Biochemist: The target is acylphosphatase from Acidilobus: MRPYSLSWVREVPEACKRIRVTGVVQGVGFRAYVRRHATMLGLTGYAKNMPDGSVEIVAQGQEKSIEELLQQLRESHFDIDNIEVEDLTGCNYAHFTTM

The starting binder is a nanobody: QVQLQESGGGLVQPGGSLRLSCAASGFTINDATMSWVRQAPGEGREWVSSILAKSTMTFYAKSVKGRFTIARDNVKNTLYLLMDSLKSDDTAVYYCAKMKGLEIKGAISWGQGTQVTVSS

Co-folded model of the target and the binder:
Amino acid sequence: MRPYSLSWVREVPEACKRIRVTGVVQGVGFRAYVRRHATMLGLTGYAKNMPDGSVEIVAQGQEKSIEELLQQLRESHFDIDNIEVEDLTGCNYAHFTTM
Amino acid sequence: QVQLQESGGGLVQPGGSLRLSCAASGFTINDATMSWVRQAPGEGREWVSSILAKSTMTFYAKSVKGRFTIARDNVKNTLYLLMDSLKSDDTAVYYCAKMKGLEIKGAISWGQGTQVTVSS
């Protein structure tokens, strides 16, 4: 019987967050930027243009990967006014898509 | 009514450490994204660090990453900023802010500030 690695056994369960980004974020390549970075981080979900000009992001995956995505958004070249985050439950996304 | 009161500022030598406190009243601190923002003389407000509502996620400006730590004490309803390896460039008034999101434009309420002076 092999002992389990404590880090492997204690890995944090997947999280899911809704992220609302306001600013000059539609028509400027922002959703493509989000999809690329989320995919590289192993996140699933979507980035969607909203009627009010914001972008809604749903990101499912490791909490540390979602944290890194958020930091990348703050460090990006896009003209972001605000980033709002809330927890979601019941997420079941297979890929990261744009809408 | 929301109130934020900073304390813990002072005069410190380069390389020194300080811990700032921000006592919150009128809301549960864990329910809000909270930030530290600083303002040096003659300059605009510069975001320093944030901690996300109901979460352990924290974010830091590049200028302070690795030196500063933001923390929240839900029992005392208090936000902290632990500042290590202080430099003269860290001299500023430090403000605690209740945030709607992660950017300065999302600030809802501000404290009065606490002065930090790093000088030999």

How does it sit?

Structural biologist: Across a helix and neighbouring strands. Numbering sequentially along each chain, its CDR2 residues M57 and F59 and framework residues W47 and K62 lie along the helix, while L52 rests on target V85. In CDR3, L102 pairs backbone to backbone with target I83, and K100, E103 and K105 form salt bridges to target E84, R74 and D81, respectively. Every structure and binding change here is computed by a prediction model, not measured.

Biochemist: Tell me what the binder substitution M57->L does to affinity.

Structural biologist: It sharply lowers predicted affinity. Methionine lies against target K17, E63, I66 and E67, whereas the leucine variant cannot be placed reliably. That spot may need a flexible, unbranched chain.

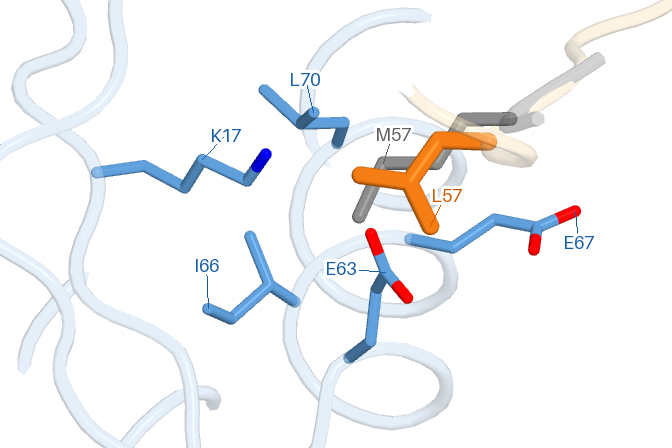
M57->L near target K17, E63, I66, E67 and L70, with the old side chain gray, the new one orange and target residues blue. These views use one predicted model apiece and draw its polar contacts as dashes; a bond that most other predictions lack is treated as absent in the text.

Biochemist: What's the verdict on S55->D?

Structural biologist: Unfavorable: much weaker predicted binding. This CDR2 serine only grazes target K17 and E63. With aspartate there is no dependable pose, so the contacts leave the loss unexplained.

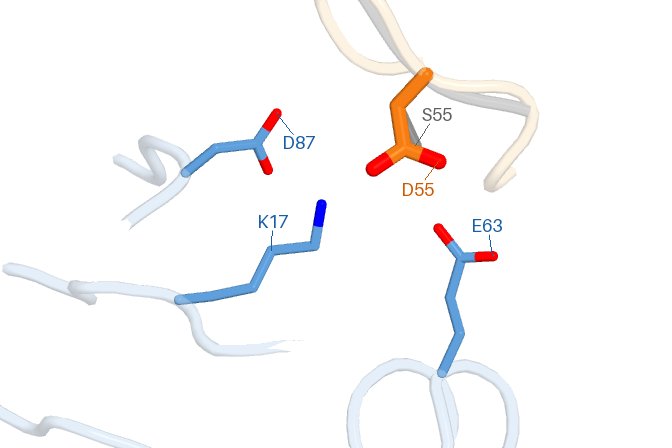
S55->D laid onto the earlier pose, near target K17, E63 and D87.

Biochemist: What happens when the binder carries G106->N?

Structural biologist: Binding is predicted to deteriorate. This CDR3 glycine just brushes target N82. Asparagine hydrogen-bonds to that residue and the target's D81 backbone, but binder K100 loses its salt bridge and E103 its backbone bond to N82. The new bonds seem not to repay those losses.

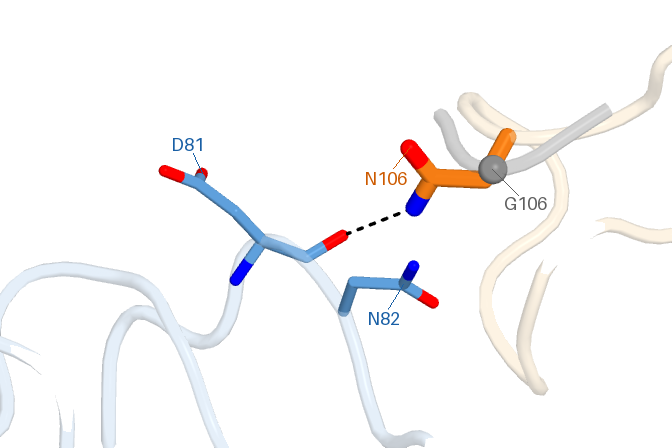
G106->N beside target D81 and N82.

Biochemist: Predict the consequence of L102->F for target engagement.

Structural biologist: Expect far weaker engagement. Leucine nestles against target R74 and I83 while its backbone bonds to both and to N82. Phenylalanine yields no convincing placement, perhaps because its ring is too bulky for that close approach.

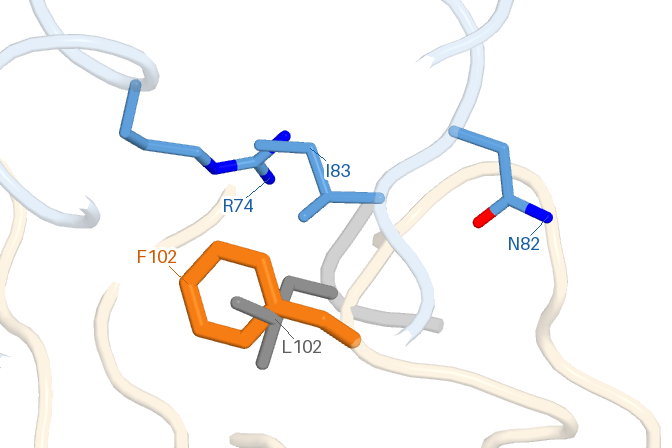
L102->F with target R74, N82 and I83.

Biochemist: Would swapping in F59->L improve our hit?

Structural biologist: Yes, a predicted improvement. Phenylalanine contacts E67 and L70 on the target helix; leucine keeps these and adds Q71, although binder K100 loses its salt bridge. A smaller aliphatic group may fit the helix better. This becomes the best design so far, and we carry L59 forward.

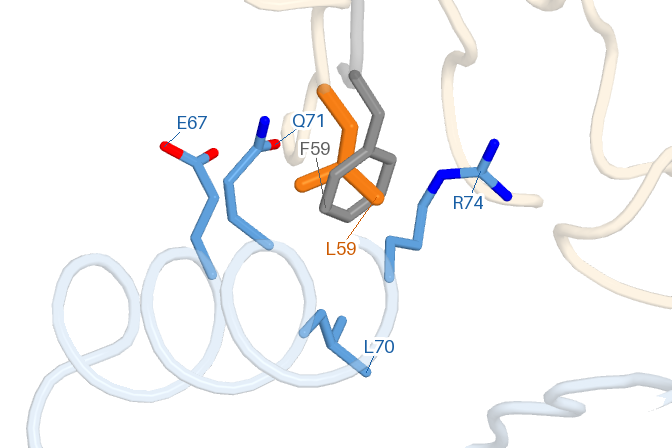
F59->L against target E67, L70, Q71 and R74.

Biochemist: Does adding L102->H make that design bind more tightly or more loosely?

Structural biologist: Far more loosely, as modelled. The binder shifts, and the backbone pairing moves from target I83 to V85, with histidine against V85 and E86. Binder E103 also loses its bridge to target R74. Leucine's nonpolar fit may keep the loop in register.

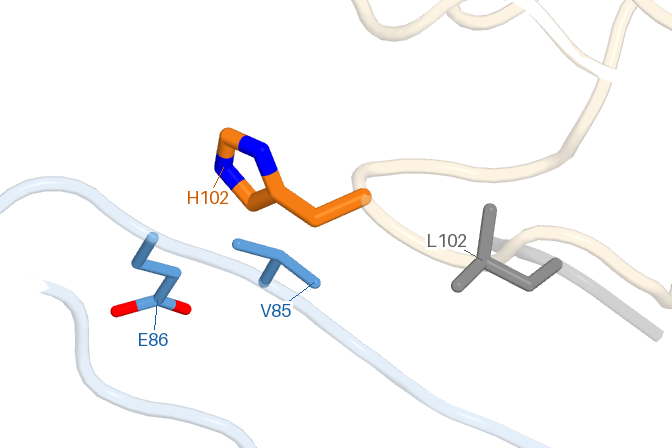
L102->H near target V85 and E86, with the old binder laid onto the new pose.

Biochemist: What does E103->D do to affinity?

Structural biologist: It lowers predicted affinity. The shorter aspartate keeps the salt bridge to target R74, the packing against D81 and N82, and the backbone bond to N82, so the contacts don't explain the drop.

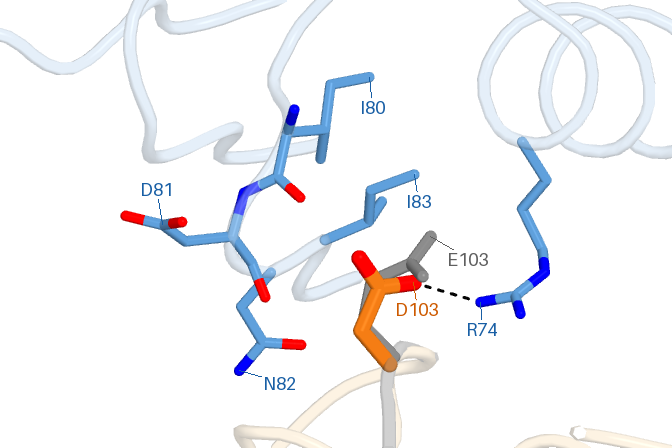
E103->D with target R74, D81 and N82.

Biochemist: And the verdict on S55->V?

Structural biologist: Strongly unfavorable for predicted binding. Valine skims target K17 and E63, as serine does, and also D87. Since aspartate fares badly too, serine's small size may matter, though such light contacts settle little.

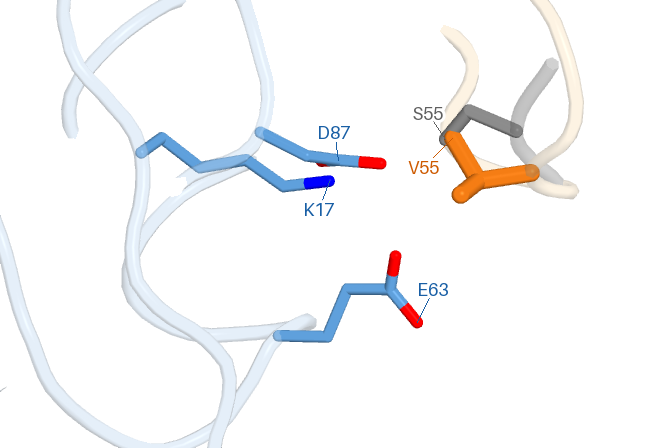
S55->V near target K17, E63 and D87.

Biochemist: What happens to binding with E103->T?

Structural biologist: It is predicted to improve. Threonine gives up the salt bridge to target R74 but retains the other contacts, adding hydrogen bonds to the target's D81 backbone and to N82. A neutral hydroxyl, able to donate as well as accept, may suit this strand better than either acid. T103 joins L59 in the best design so far.

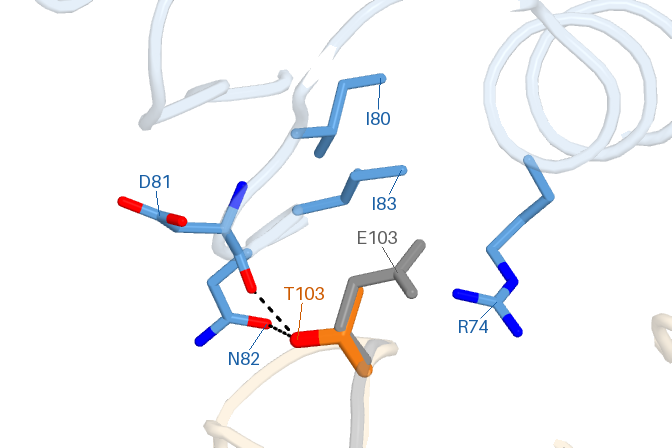
E103->T with target R74, D81 and N82.

Biochemist: Predict how L59->I affects engagement.

Structural biologist: Expect no real change. Leucine now contacts target L70 and Q71; isoleucine does likewise and also reaches R74, without evident benefit. These similarly sized aliphatic groups seem interchangeable here, and L59 stays.

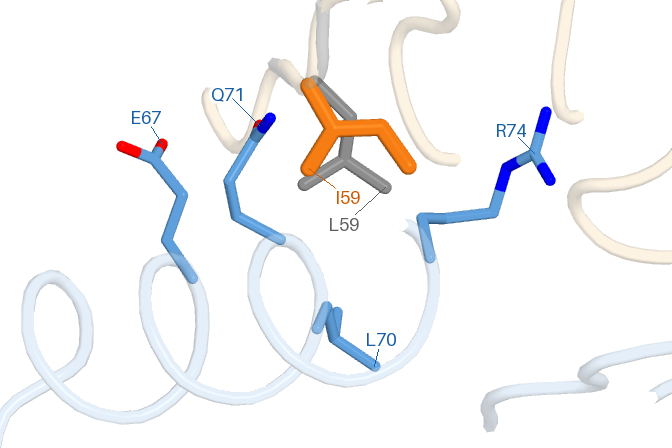
L59->I against target E67, L70, Q71 and R74.

Biochemist: Would G101->S improve on the best design so far?

Structural biologist: No, a large predicted setback. This CDR3 glycine sits lightly against target N82, I83 and E84. Serine hydrogen-bonds to N82 and the I83 backbone, but its binder neighbours K100 and L102 lose their backbone bonds to N82. Even a small side chain may displace the loop.

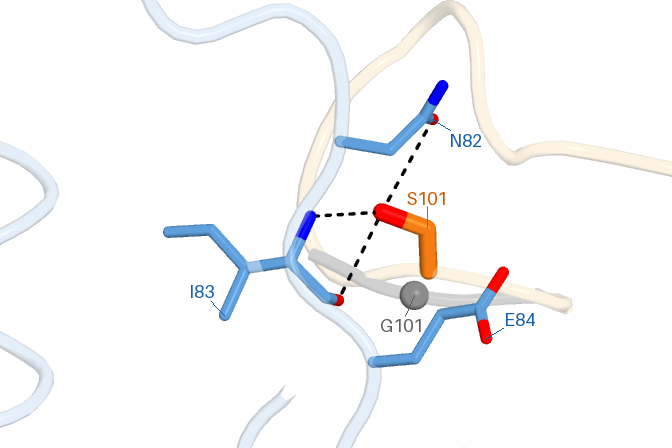
G101->S beside target N82, I83 and E84.

Biochemist: Does the L52->K variant bind more tightly or more loosely?

Structural biologist: Much more loosely, by prediction. Lysine keeps this CDR2 position's contact with target V85 and gains a salt bridge to D87, but approaches the target's positive K17. Binder M57 also trades target I66 for L70. Repulsion and disturbed packing plausibly outweigh the bridge.

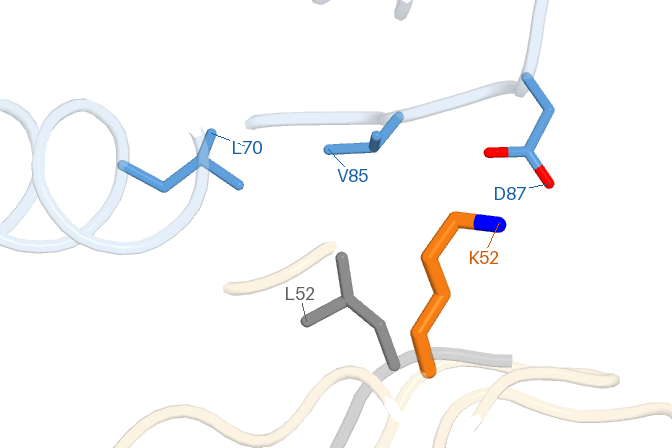
L52->K with target L70, V85 and D87.

Biochemist: Tell me what T58->P does to affinity.

Structural biologist: Predicted affinity falls steeply. The backbone of this CDR2 threonine hydrogen-bonds to target E67, which proline hardly reaches, and binder M57 loses contact with target I66. Proline lacks a backbone amide hydrogen, which may account for the missing bond.

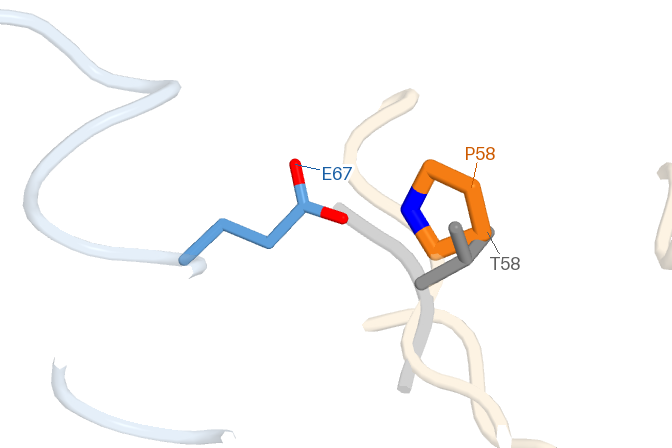
T58->P beside target E67.

Biochemist: What's the verdict on L102->D?

Structural biologist: Unfavorable: far weaker computed binding. Leucine now lies against target L70 and I83, while aspartate leaves the pose uncertain. Burying a charge against those hydrophobic residues is probably costly.

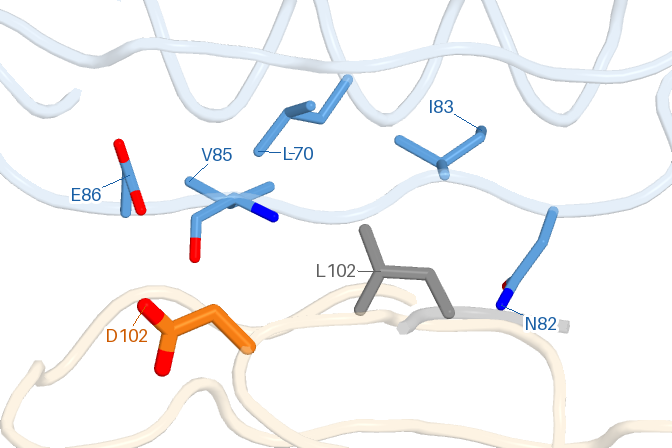
L102->D laid onto the earlier pose, near target L70, N82 and I83.

Biochemist: What happens in the round with G106->D?

Structural biologist: Predicted binding deteriorates greatly. Where glycine scarcely meets target N82, aspartate bonds to it and to the I83 backbone, but sits near the target's negative E84. Binder K100, L102 and T103 all lose their backbone bonds to N82, suggesting a disrupted loop as well as repulsion.

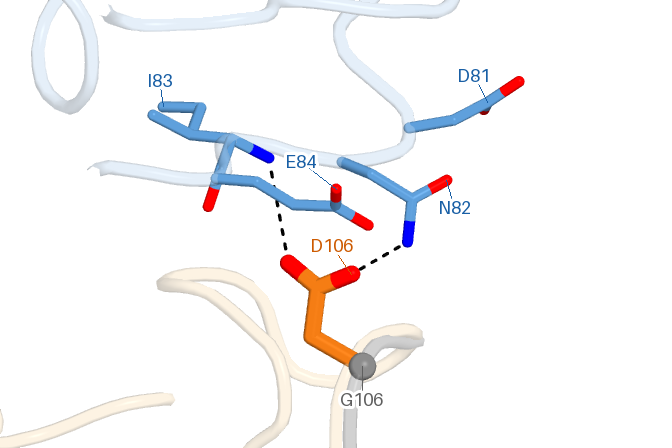
G106->D with target D81, N82, I83 and E84.

Biochemist: Predict the consequence of G101->Y.

Structural biologist: Much weaker engagement is expected. Tyrosine turns glycine's glancing contact into packing against target N82 and E84, yet binder K100 and L102 lose their backbone bonds to N82. Serine does the same damage, so there may be no room for a side chain.

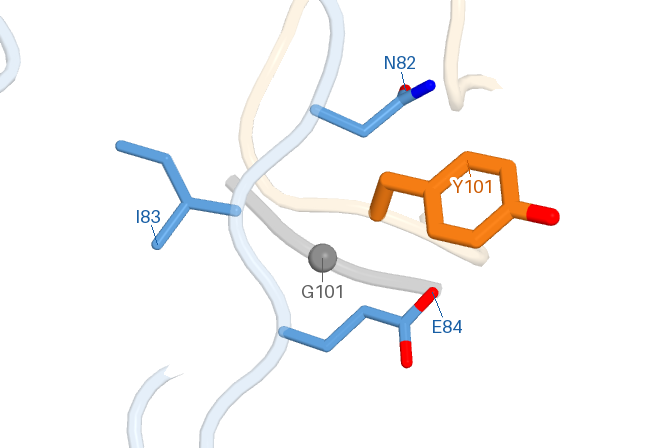
G101->Y beside target N82, I83 and E84.

Biochemist: Would switching to G106->E improve our hit?

Structural biologist: No, it is modelled as a major setback. Glutamate presses against target N82 more than glycine does and approaches the like-charged E84. Binder K100 loses its hold on both, and K105 its packing against target D81. A longer acid apparently disturbs the loop too.

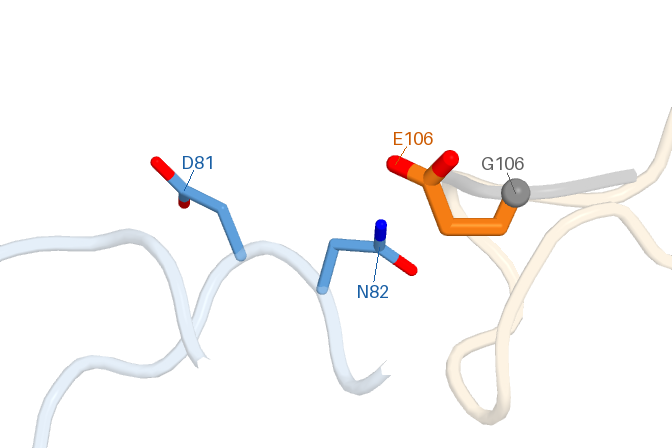
G106->E near target D81 and N82.

Biochemist: Is binding tighter or looser with L59->Y?

Structural biologist: Far looser, the prediction says. Leucine rests on target L70 and Q71, but tyrosine gives no trustworthy pose. Together with leucine's advantage over phenylalanine, that suggests aromatic rings fit this part of the helix less well.

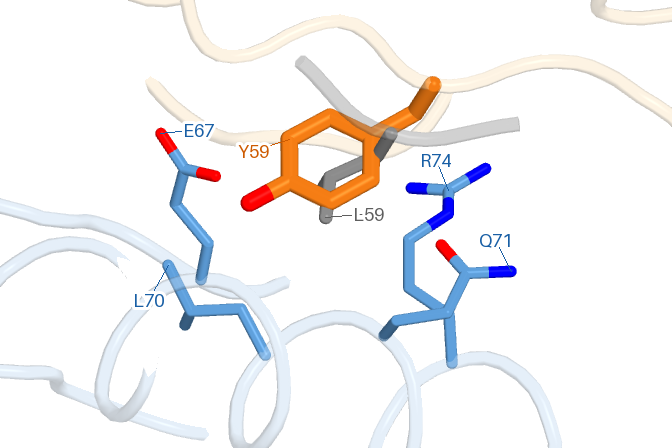
L59->Y with target E67, L70, Q71 and R74.

Biochemist: What does G106->R do to affinity?

Structural biologist: It greatly lowers predicted affinity. Arginine adds a salt bridge to target D81 and packing against N82, but binder K100 loses its backbone bond to N82, and M57 its contact with target K17. Neutral, acidic and basic replacements all lose here, pointing to glycine's size or backbone freedom.

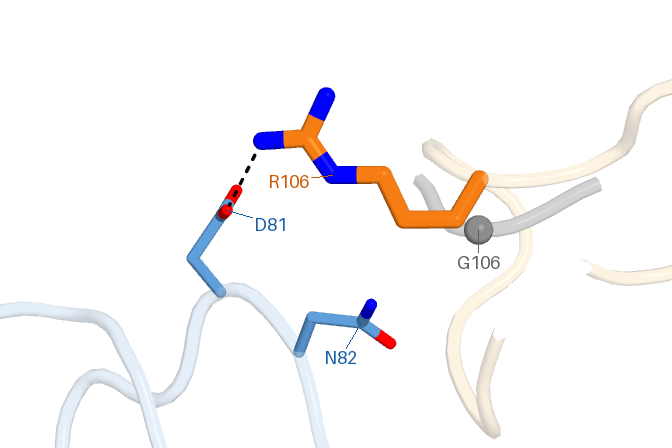
G106->R near target D81 and N82.

Biochemist: Which design comes out best overall?

Structural biologist: The F59->L/E103->T design, which has a confidently modelled interface and is predicted to bind far better than the start.

Its sequence is: QVQLQESGGGLVQPGGSLRLSCAASGFTINDATMSWVRQAPGEGREWVSSILAKSTMTLYAKSVKGRFTIARDNVKNTLYLLMDSLKSDDTAVYYCAKMKGLTIKGAISWGQGTQVTVSS

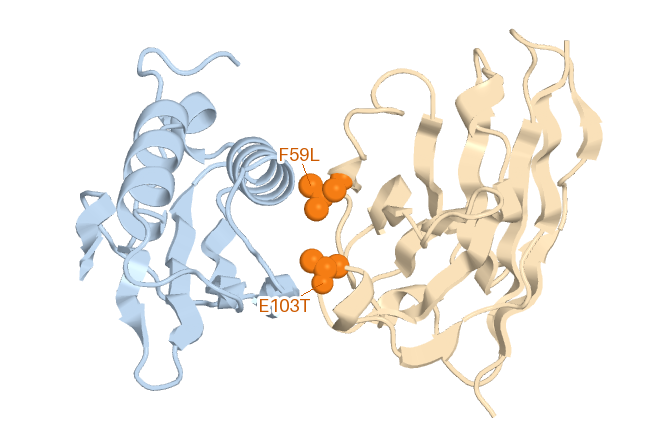
The whole final complex, target pale blue and binder pale orange, with the F59->L/E103->T side chains as orange spheres.

Biochemist: So what does this target want from a binder?

Structural biologist: The predictions favor well-fitted nonpolar side chains around its helix: flexible methionine at binder position 57, leucine or isoleucine at 59, and leucine at 102 against target L70 and I83. Binder W47 and L52 cover target R74 and V85, while the backbones of T58 and Y60 bond to target E67 and Q71.

Along the strand, they favor a close CDR3 backbone, with binder K100, L102 and T103 bonding to target N82, and L102 pairing with I83. Threonine's hydroxyl suits position 103, and binder K105 supplies a positive partner for target D81. They also favor keeping glycine at 101 and 106 and serine at 55, and avoiding lysine at 52, proline at 58, aromatic rings at 59 and 102, and acids at 102 and 103. An added hydrogen bond or salt bridge is a poor predicted trade when it costs the backbone bonds to target N82.